Researcher: The starting design is a 63-residue minibinder against a CRM domain-containing protein from Bacillales.

The target sequence is: MLTGPQKRFLRKEAHGLQPIFQVGKGGVNPNMVSQISDALLARELLKVSVLQNCEVPKEEVAEMLSERTGSELVQLIGRTIILYKESHKNKQIELP

The binder starts as: SGFQSLDEFIEFLENFAETVKELGDKELFKIISEHQFERFAKNNPGDYAEAQQALEDFKREVQ

Predicted starting complex, target first:
């Protein structure tokens, strides 16, 4: 579980990142969970957007993605979800 | 469950190649598409050669 300082650090590190994946009308599916997990393994920190046509509430999408990928929910801001997961294979981020 | 067909896997490659070209992150395409290929091919061994060719074609496209 991330501390307050760690979350602030990660929000700062996420500035300038663009969303890699979009959650649309179909919601969260197993292929997307697998793809996000691969991206977390590669980059540790990433953004996912929730499209306007998504009928699942964005807060629920954020929880589902965090739970199913085993990642930490750093922030939900607007319709953008920021996820973090330490990658022992591709460690890039040193948390305070 | 994973990709249901070769056509679905190829559609993923096409869409993700477009995303990566917009992001300017061709290495991300390689990392994710190769892993998703391995996942697909394991579950669909009869499609291995065609899926592999499609993967290599899109890898060249994102260069």
């Amino acid at each position: 579980m991330l501390t307050g300082p760690q979350k602030r650090f990660l929000r700062k590190e996420a500035h300038g990142l663009q969303p890699i994946f979009q959650v649309g009308k179909g919601g969260v599916n197993p292929n997307m969970v697998s793809q996000i997990s691969d991206a977390l393994l590669a980059r540790e920190l990433l953004k996912v957007s929730v499209l306007q046509n998504c009928e699942v509430p964005k807060e629920e999408v954020a929880e589902m993605l965090s739970e199913r990928t085993g990642s930490e929910l750093v922030q939900l801001i607007g319709r953008t979800i920021i996820l973090y997961k330490e990658s022992h294979k591709n460690k890039q981020i040193e948390l305070p | 469950s994973g990709f249901q067909s070769l056509d679905e896997f190829i559609e993923f490659l096409e869409n993700f190649a477009e995303t990566v070209k917009e992001l300017g992150d061709k290495e991300l395409f390689k990392i994710i598409s190769e892993h998703q290929f391995e996942r697909f091919a394991k579950n669909n061994p009869g499609d291995y050669a065609e899926a592999q060719q499609a993967l290599e074609d899109f890898k060249r496209e994102v260069q």

How does it sit?

Modeller: The structures and outcomes here are all computed, with no experiment behind them. In the binder's first helix, F12, F16 and L23 rest against target Q35, F21 and Q18, respectively. From its second helix, L28, I31 and I32 cover target I20, A42, D38 and A39, while binder H35, Q36 and R39 hydrogen-bond along target D38, S34 and N31. In the binder's loops, F3 lies against target N31, and D25 forms a salt bridge with target R43.

Researcher: What does T to L at position 19, in the first helix, do?

Modeller: It is predicted to be harmful. Binder T19 only grazes target I20, and with leucine the binder cannot be placed reliably. The larger side chain may crowd its surroundings, but there are no dependable contacts to check that against.

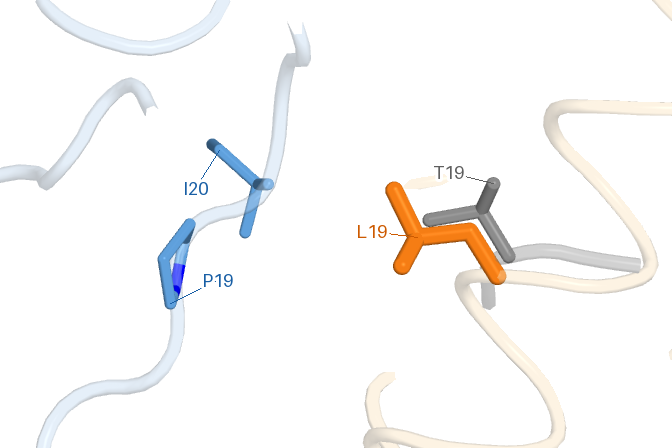
T to L at position 19 near target P19 and I20, with the old side chain gray, the new one orange and target residues blue. The close-ups each come from a single predicted structure, whose polar contacts are dashed; the text goes by what most predictions agree on, which may be fewer bonds.

Researcher: And F to Y at position 3, in the opening loop?

Modeller: That variant scores far above the start and becomes the parent sequence. Tyrosine keeps the ring against target N31 and adds a backbone hydrogen bond to it, plus a hydrogen bond to target Q35. Its hydroxyl plausibly suits this amide-rich patch. Elsewhere, binder E8 gains a hydrogen bond to target N31, and binder L28 meets target R43.

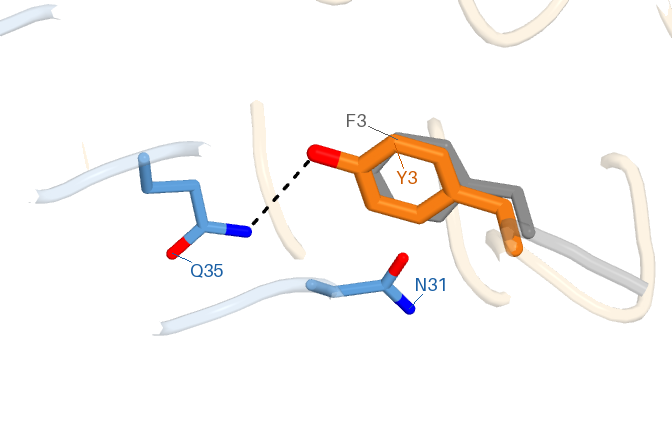
F to Y at position 3, with target N31 and Q35.

Researcher: What about its neighbour, G to H at position 2?

Modeller: It scores below the parent sequence. Either residue bonds to target N31 through the backbone, so the added ring brings no evident benefit. Binder R39 also switches its hydrogen bond from target N31 to S34. Glycine's flexibility may suit this loop.

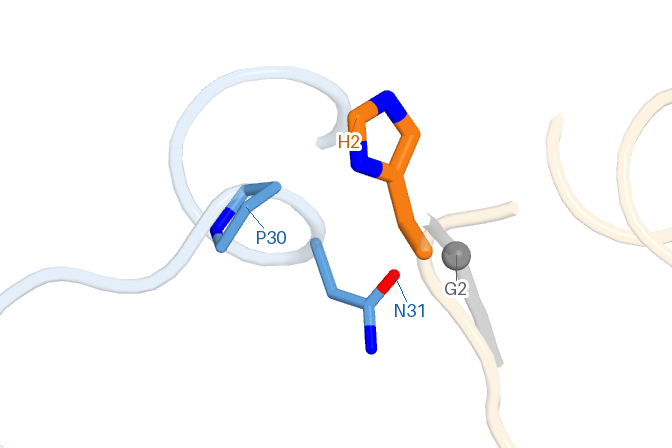
G to H at position 2, beside target P30 and N31.

Researcher: How does R to F at position 39, in the second helix, fare?

Modeller: The mutation is predicted to be very harmful. Arginine hydrogen-bonds to target N31 and leans on S34, whereas phenylalanine only brushes S34. This polar patch seems to favor a long hydrogen-bond donor.

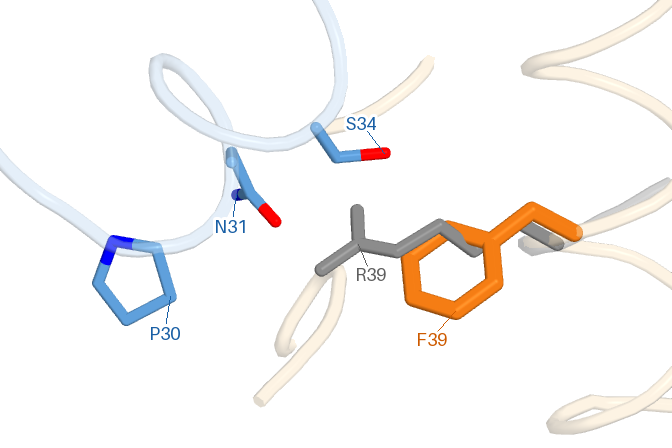
R to F at position 39, with target P30, N31 and S34.

Researcher: Suppose D to E at position 25 comes with Q to R at position 36?

Modeller: Together they score far below the parent sequence. There, binder D25 pairs with target R43, and binder Q36 hydrogen-bonds to target S34 and D38. The variant has no trustworthy placement, so I cannot say which contact gives way or which mutation is responsible.

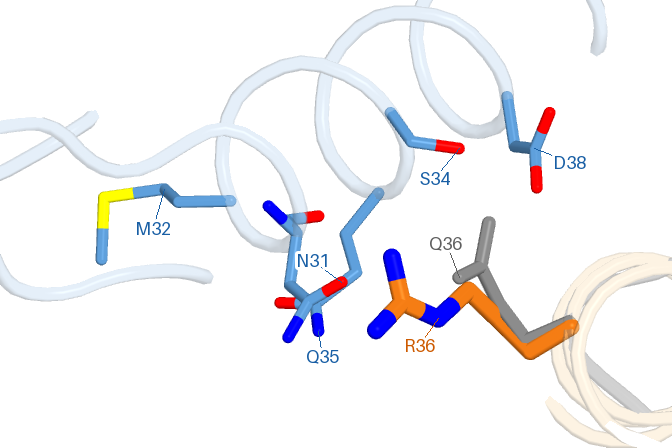
Q to R at position 36, laid onto the parent sequence's pose, with target N31, M32, S34, Q35 and D38.

Researcher: What happens with I to V at position 32, in the second helix?

Modeller: It is predicted to be helpful and is carried forward. Valine sits against target D38 and A39, as isoleucine does. Binder L28 now reaches target A39, and binder Q36 settles against target S34, bonding to its backbone. Removing one carbon may let the helix seat more closely.

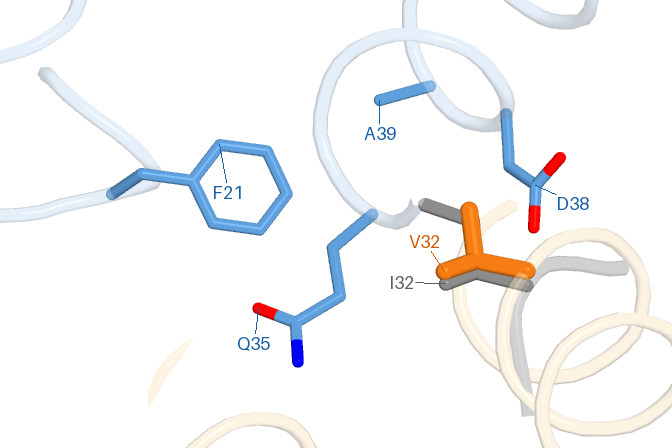
I to V at position 32, among target F21, Q35, D38 and A39.

Researcher: And E to H at position 8, in the first helix?

Modeller: This scores below the parent sequence. Glutamate hydrogen-bonds to target N31, while histidine finds no lasting partner on the target. Losing that bond is the likely cost.

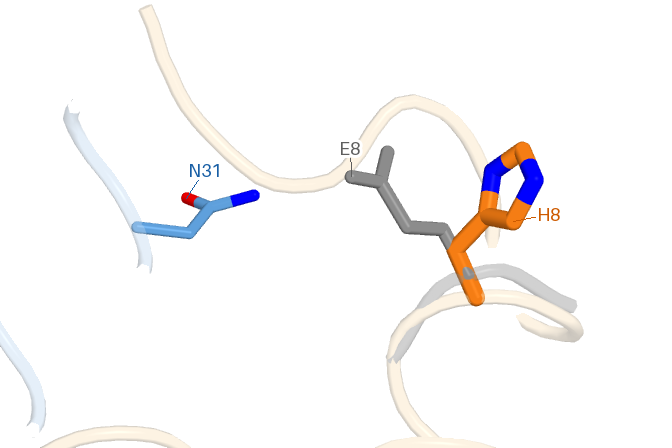
E to H at position 8, with target N31.

Researcher: What about F to V at position 16 together with I to A at position 31?

Modeller: The pair is predicted to be strongly harmful. Valine loses phenylalanine's contact with target F21, and alanine only skims target D38 and A42, where isoleucine rests firmly on A42. Binder Y3 and Q36 also lose backbone-mediated hydrogen bonds, and binder L23 leaves target I20. Both mutations remove hydrophobic bulk, so either could be responsible.

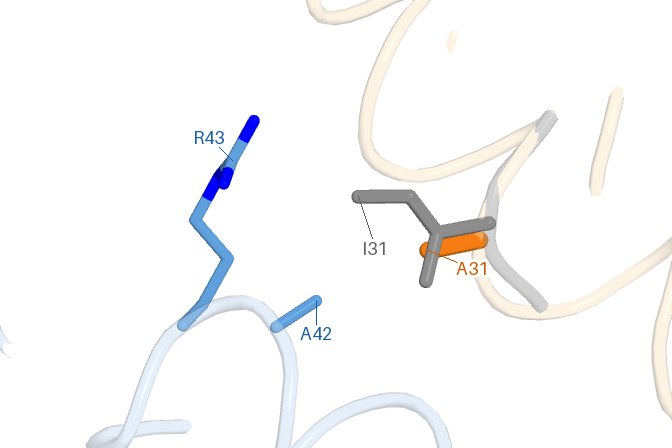
I to A at position 31, near target A42 and R43.

Researcher: How does T to L at position 19 do now that the binder carries Y3 and V32?

Modeller: It scores far below the parent sequence. Threonine and leucine both contact target I20 here, but with leucine, binder L23 loses its own hold on that residue. Positions 19 and 23 are one helical turn apart, so two leucines may compete for space.

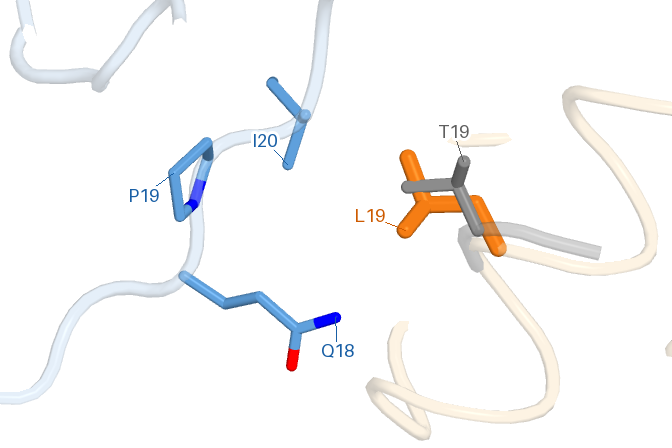
T to L at position 19, with target Q18, P19 and I20.

Researcher: And N to H at position 44, in the loop after the second helix?

Modeller: That is predicted to be harmless, scoring about level with the parent sequence, which stays as it is. Neither side chain engages the target consistently.

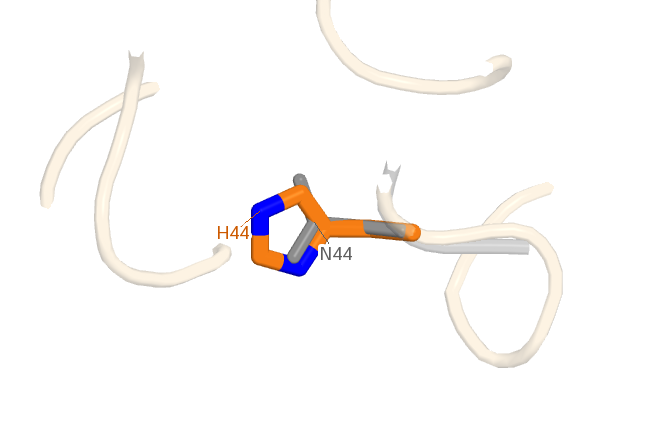
N to H at position 44, with no target residue close enough to draw.

Researcher: What comes of D to E at position 25 with R to H at position 39?

Modeller: This variant scores far below the parent sequence. Glutamate preserves the salt bridge to target R43. Histidine, however, gives up arginine's hydrogen bond to target N31 and hardly reaches S34, and binder H35 loses its bond to target D38. The contacts point toward position 39, though the two mutations are not separated.

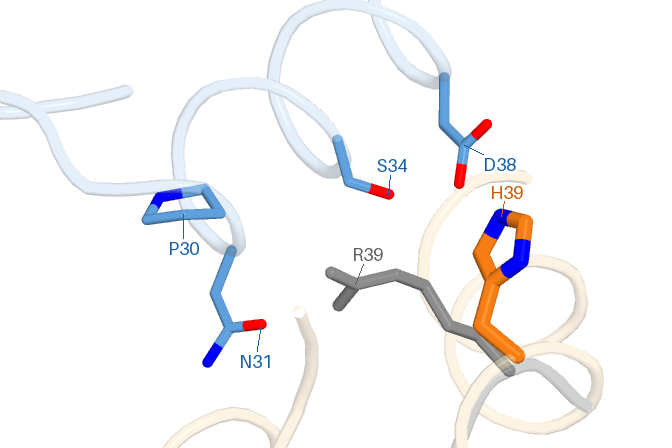
R to H at position 39, with target P30, N31, S34 and D38.

Researcher: What about T to L at position 19 with L to A at position 23?

Modeller: The combination is predicted to be helpful, and both mutations enter the parent sequence. Binder L19 spreads across target I20, F21 and Q22, where threonine meets only I20. Alanine retains just a light touch on target Q18 and I20, and binder Q36 loses its recently gained contacts with target S34. Since L19 alone scores far below the same parent sequence, I infer that shrinking position 23 makes room for it along the target's strand.

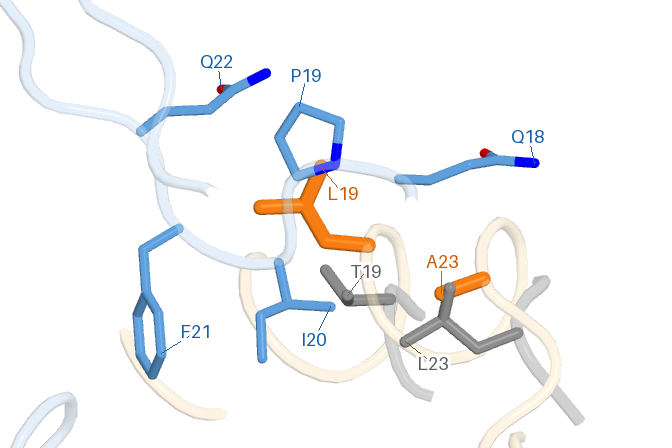
T to L at position 19 and L to A at position 23, with target Q18, P19, I20, F21 and Q22.

Researcher: How about E to L at position 8?

Modeller: It is predicted to be harmful. Leucine's side chain cannot replace glutamate's hydrogen bond to target N31, and binder G2 loses its backbone bond there too. As with histidine, the result suggests that a carboxylate suits this spot.

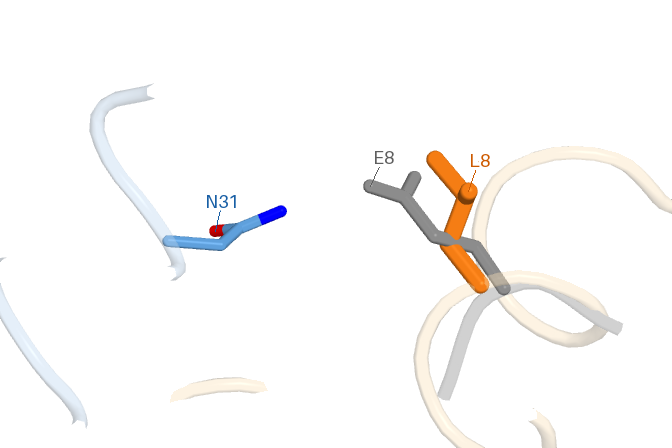
E to L at position 8, near target N31.

Researcher: And Y to F at position 3 alongside L to Q at position 19?

Modeller: They score far below the parent sequence. Phenylalanine keeps the contacts with target N31 but lacks the hydrogen bond to Q35. Glutamine gains a hydrogen bond to target Q22 but loses leucine's contact with F21. Either loss could matter, and the new bond apparently does not compensate.

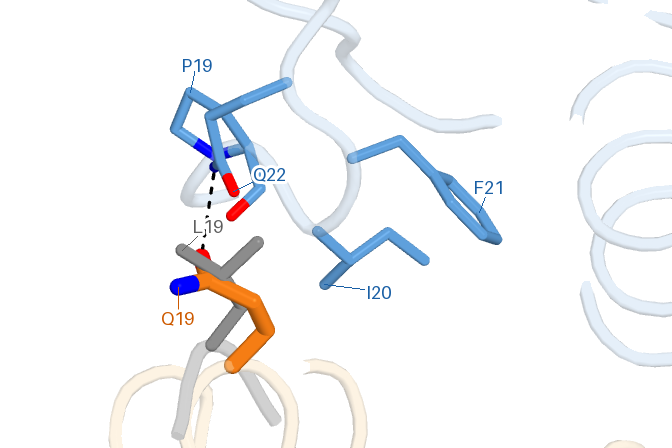
L to Q at position 19, with target P19, I20, F21 and Q22.

Researcher: What does F to D at position 16 with Q to R at position 36 give?

Modeller: A variant predicted to be very harmful. No reliable bound arrangement emerges. Aspartate puts a charge where binder F16 meets the hydrophobic target F21, and arginine may be too long for glutamine's place by target S34 and D38. Both explanations are inferences, and neither mutation is isolated.

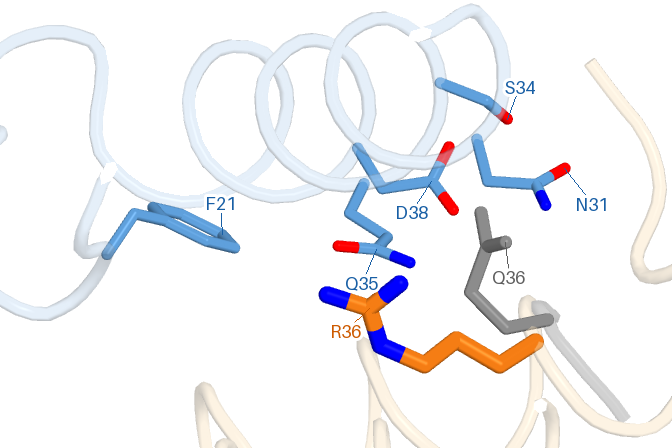
Q to R at position 36, overlaid on the parent sequence's pose, with target F21, N31, S34, Q35 and D38.

Researcher: And A to E at position 23?

Modeller: It scores below the parent sequence. Glutamate lies more fully against target Q18 and I20 than alanine does and hydrogen-bonds to the Q18 backbone, so the contacts do not explain the drop. Extra bulk or charge beside binder L19 may carry a cost.

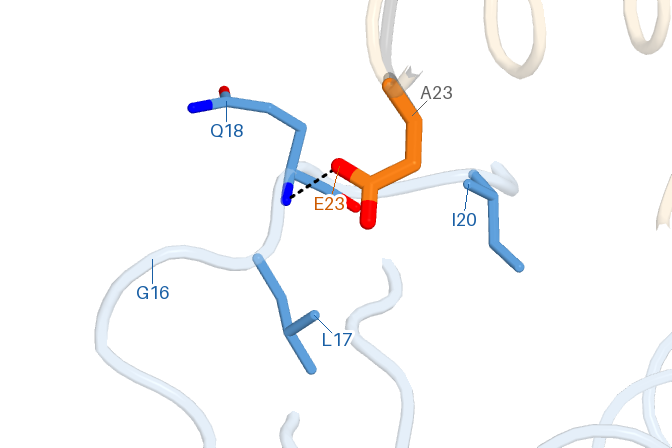
A to E at position 23, with target G16, L17, Q18 and I20.

Researcher: What about E to R at position 50, in the third helix?

Modeller: This scores above the parent sequence and is kept. Neither residue has a persistent contact with the target, although binder V20 now rests against target I20. Any effect of the charge reversal seems indirect, and the contacts leave its cause unclear.

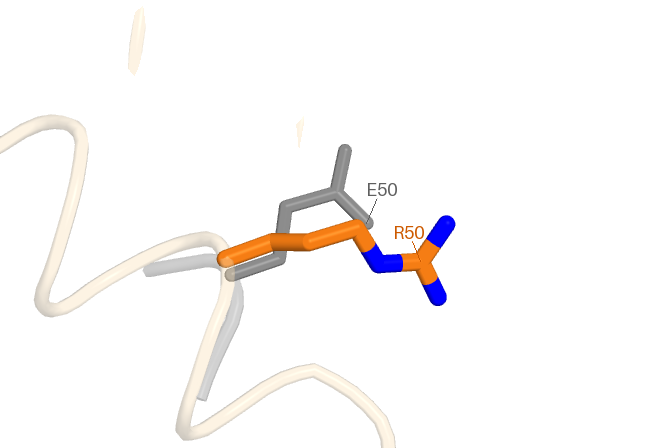
E to R at position 50, with no target residue near enough to show.

Researcher: How do F to L at position 12 and F to L at position 16 fare together?

Modeller: They are predicted to be strongly harmful. Position 12 shifts from target Q35 to N31, while leucine at 16 still meets target F21. Binder G2, Y3 and E8 all lose hydrogen bonds to target N31. Gains elsewhere, including a salt bridge from binder R39 to target D38, apparently do not offset this. The aromatic rings may position the binder's opening segment, but their separate roles are unresolved.

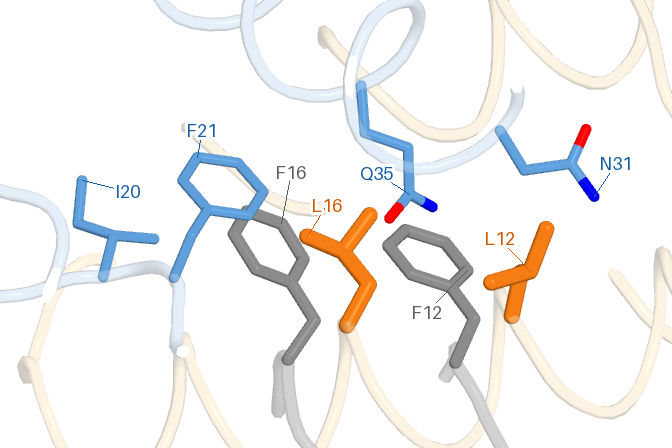
F to L at positions 12 and 16, with target I20, F21, N31 and Q35.

Researcher: Which design comes out best overall?

Modeller: The one carrying Y3, L19, A23, V32 and R50. It scores far above the start and has a confidently predicted interface.

Its sequence is: SGYQSLDEFIEFLENFAELVKEAGDKELFKIVSEHQFERFAKNNPGDYARAQQALEDFKREVQ

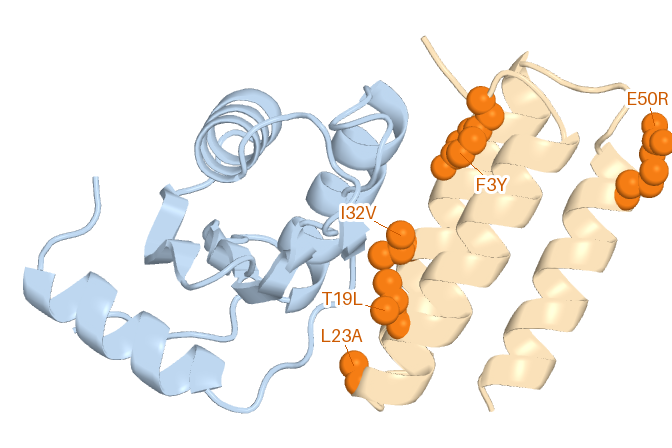
The final complex, with the target pale blue, the binder pale orange and side chains that differ from the start as orange spheres.

Researcher: So what does this target want from a binder?

Modeller: Along the target's polar helix face, at N31, S34, Q35 and D38, the predictions favor hydrogen-bonding partners: the binder's G2 backbone, Y3, E8, H35, Q36 and R39. Tyrosine at position 3 gives the largest predicted gain. Binder D25 supplies an acid opposite target R43.

Around target I20, F21, A39 and A42, they favor hydrophobic side chains of fitting size: binder F16, V20, L28 and I31, the compact V32, and L19 provided that position 23 is small. Binder F12 stays against target Q35, and R50 is favored without a direct contact.

They argue against leucines at both 19 and 23, histidine at 2, and replacements at 8 or 39 that give up bonds to target N31. Removing the aromatic rings at 12 and 16, shrinking 31, lengthening 25 or placing arginine at 36 also looks unfavorable, though that evidence comes only from paired mutations.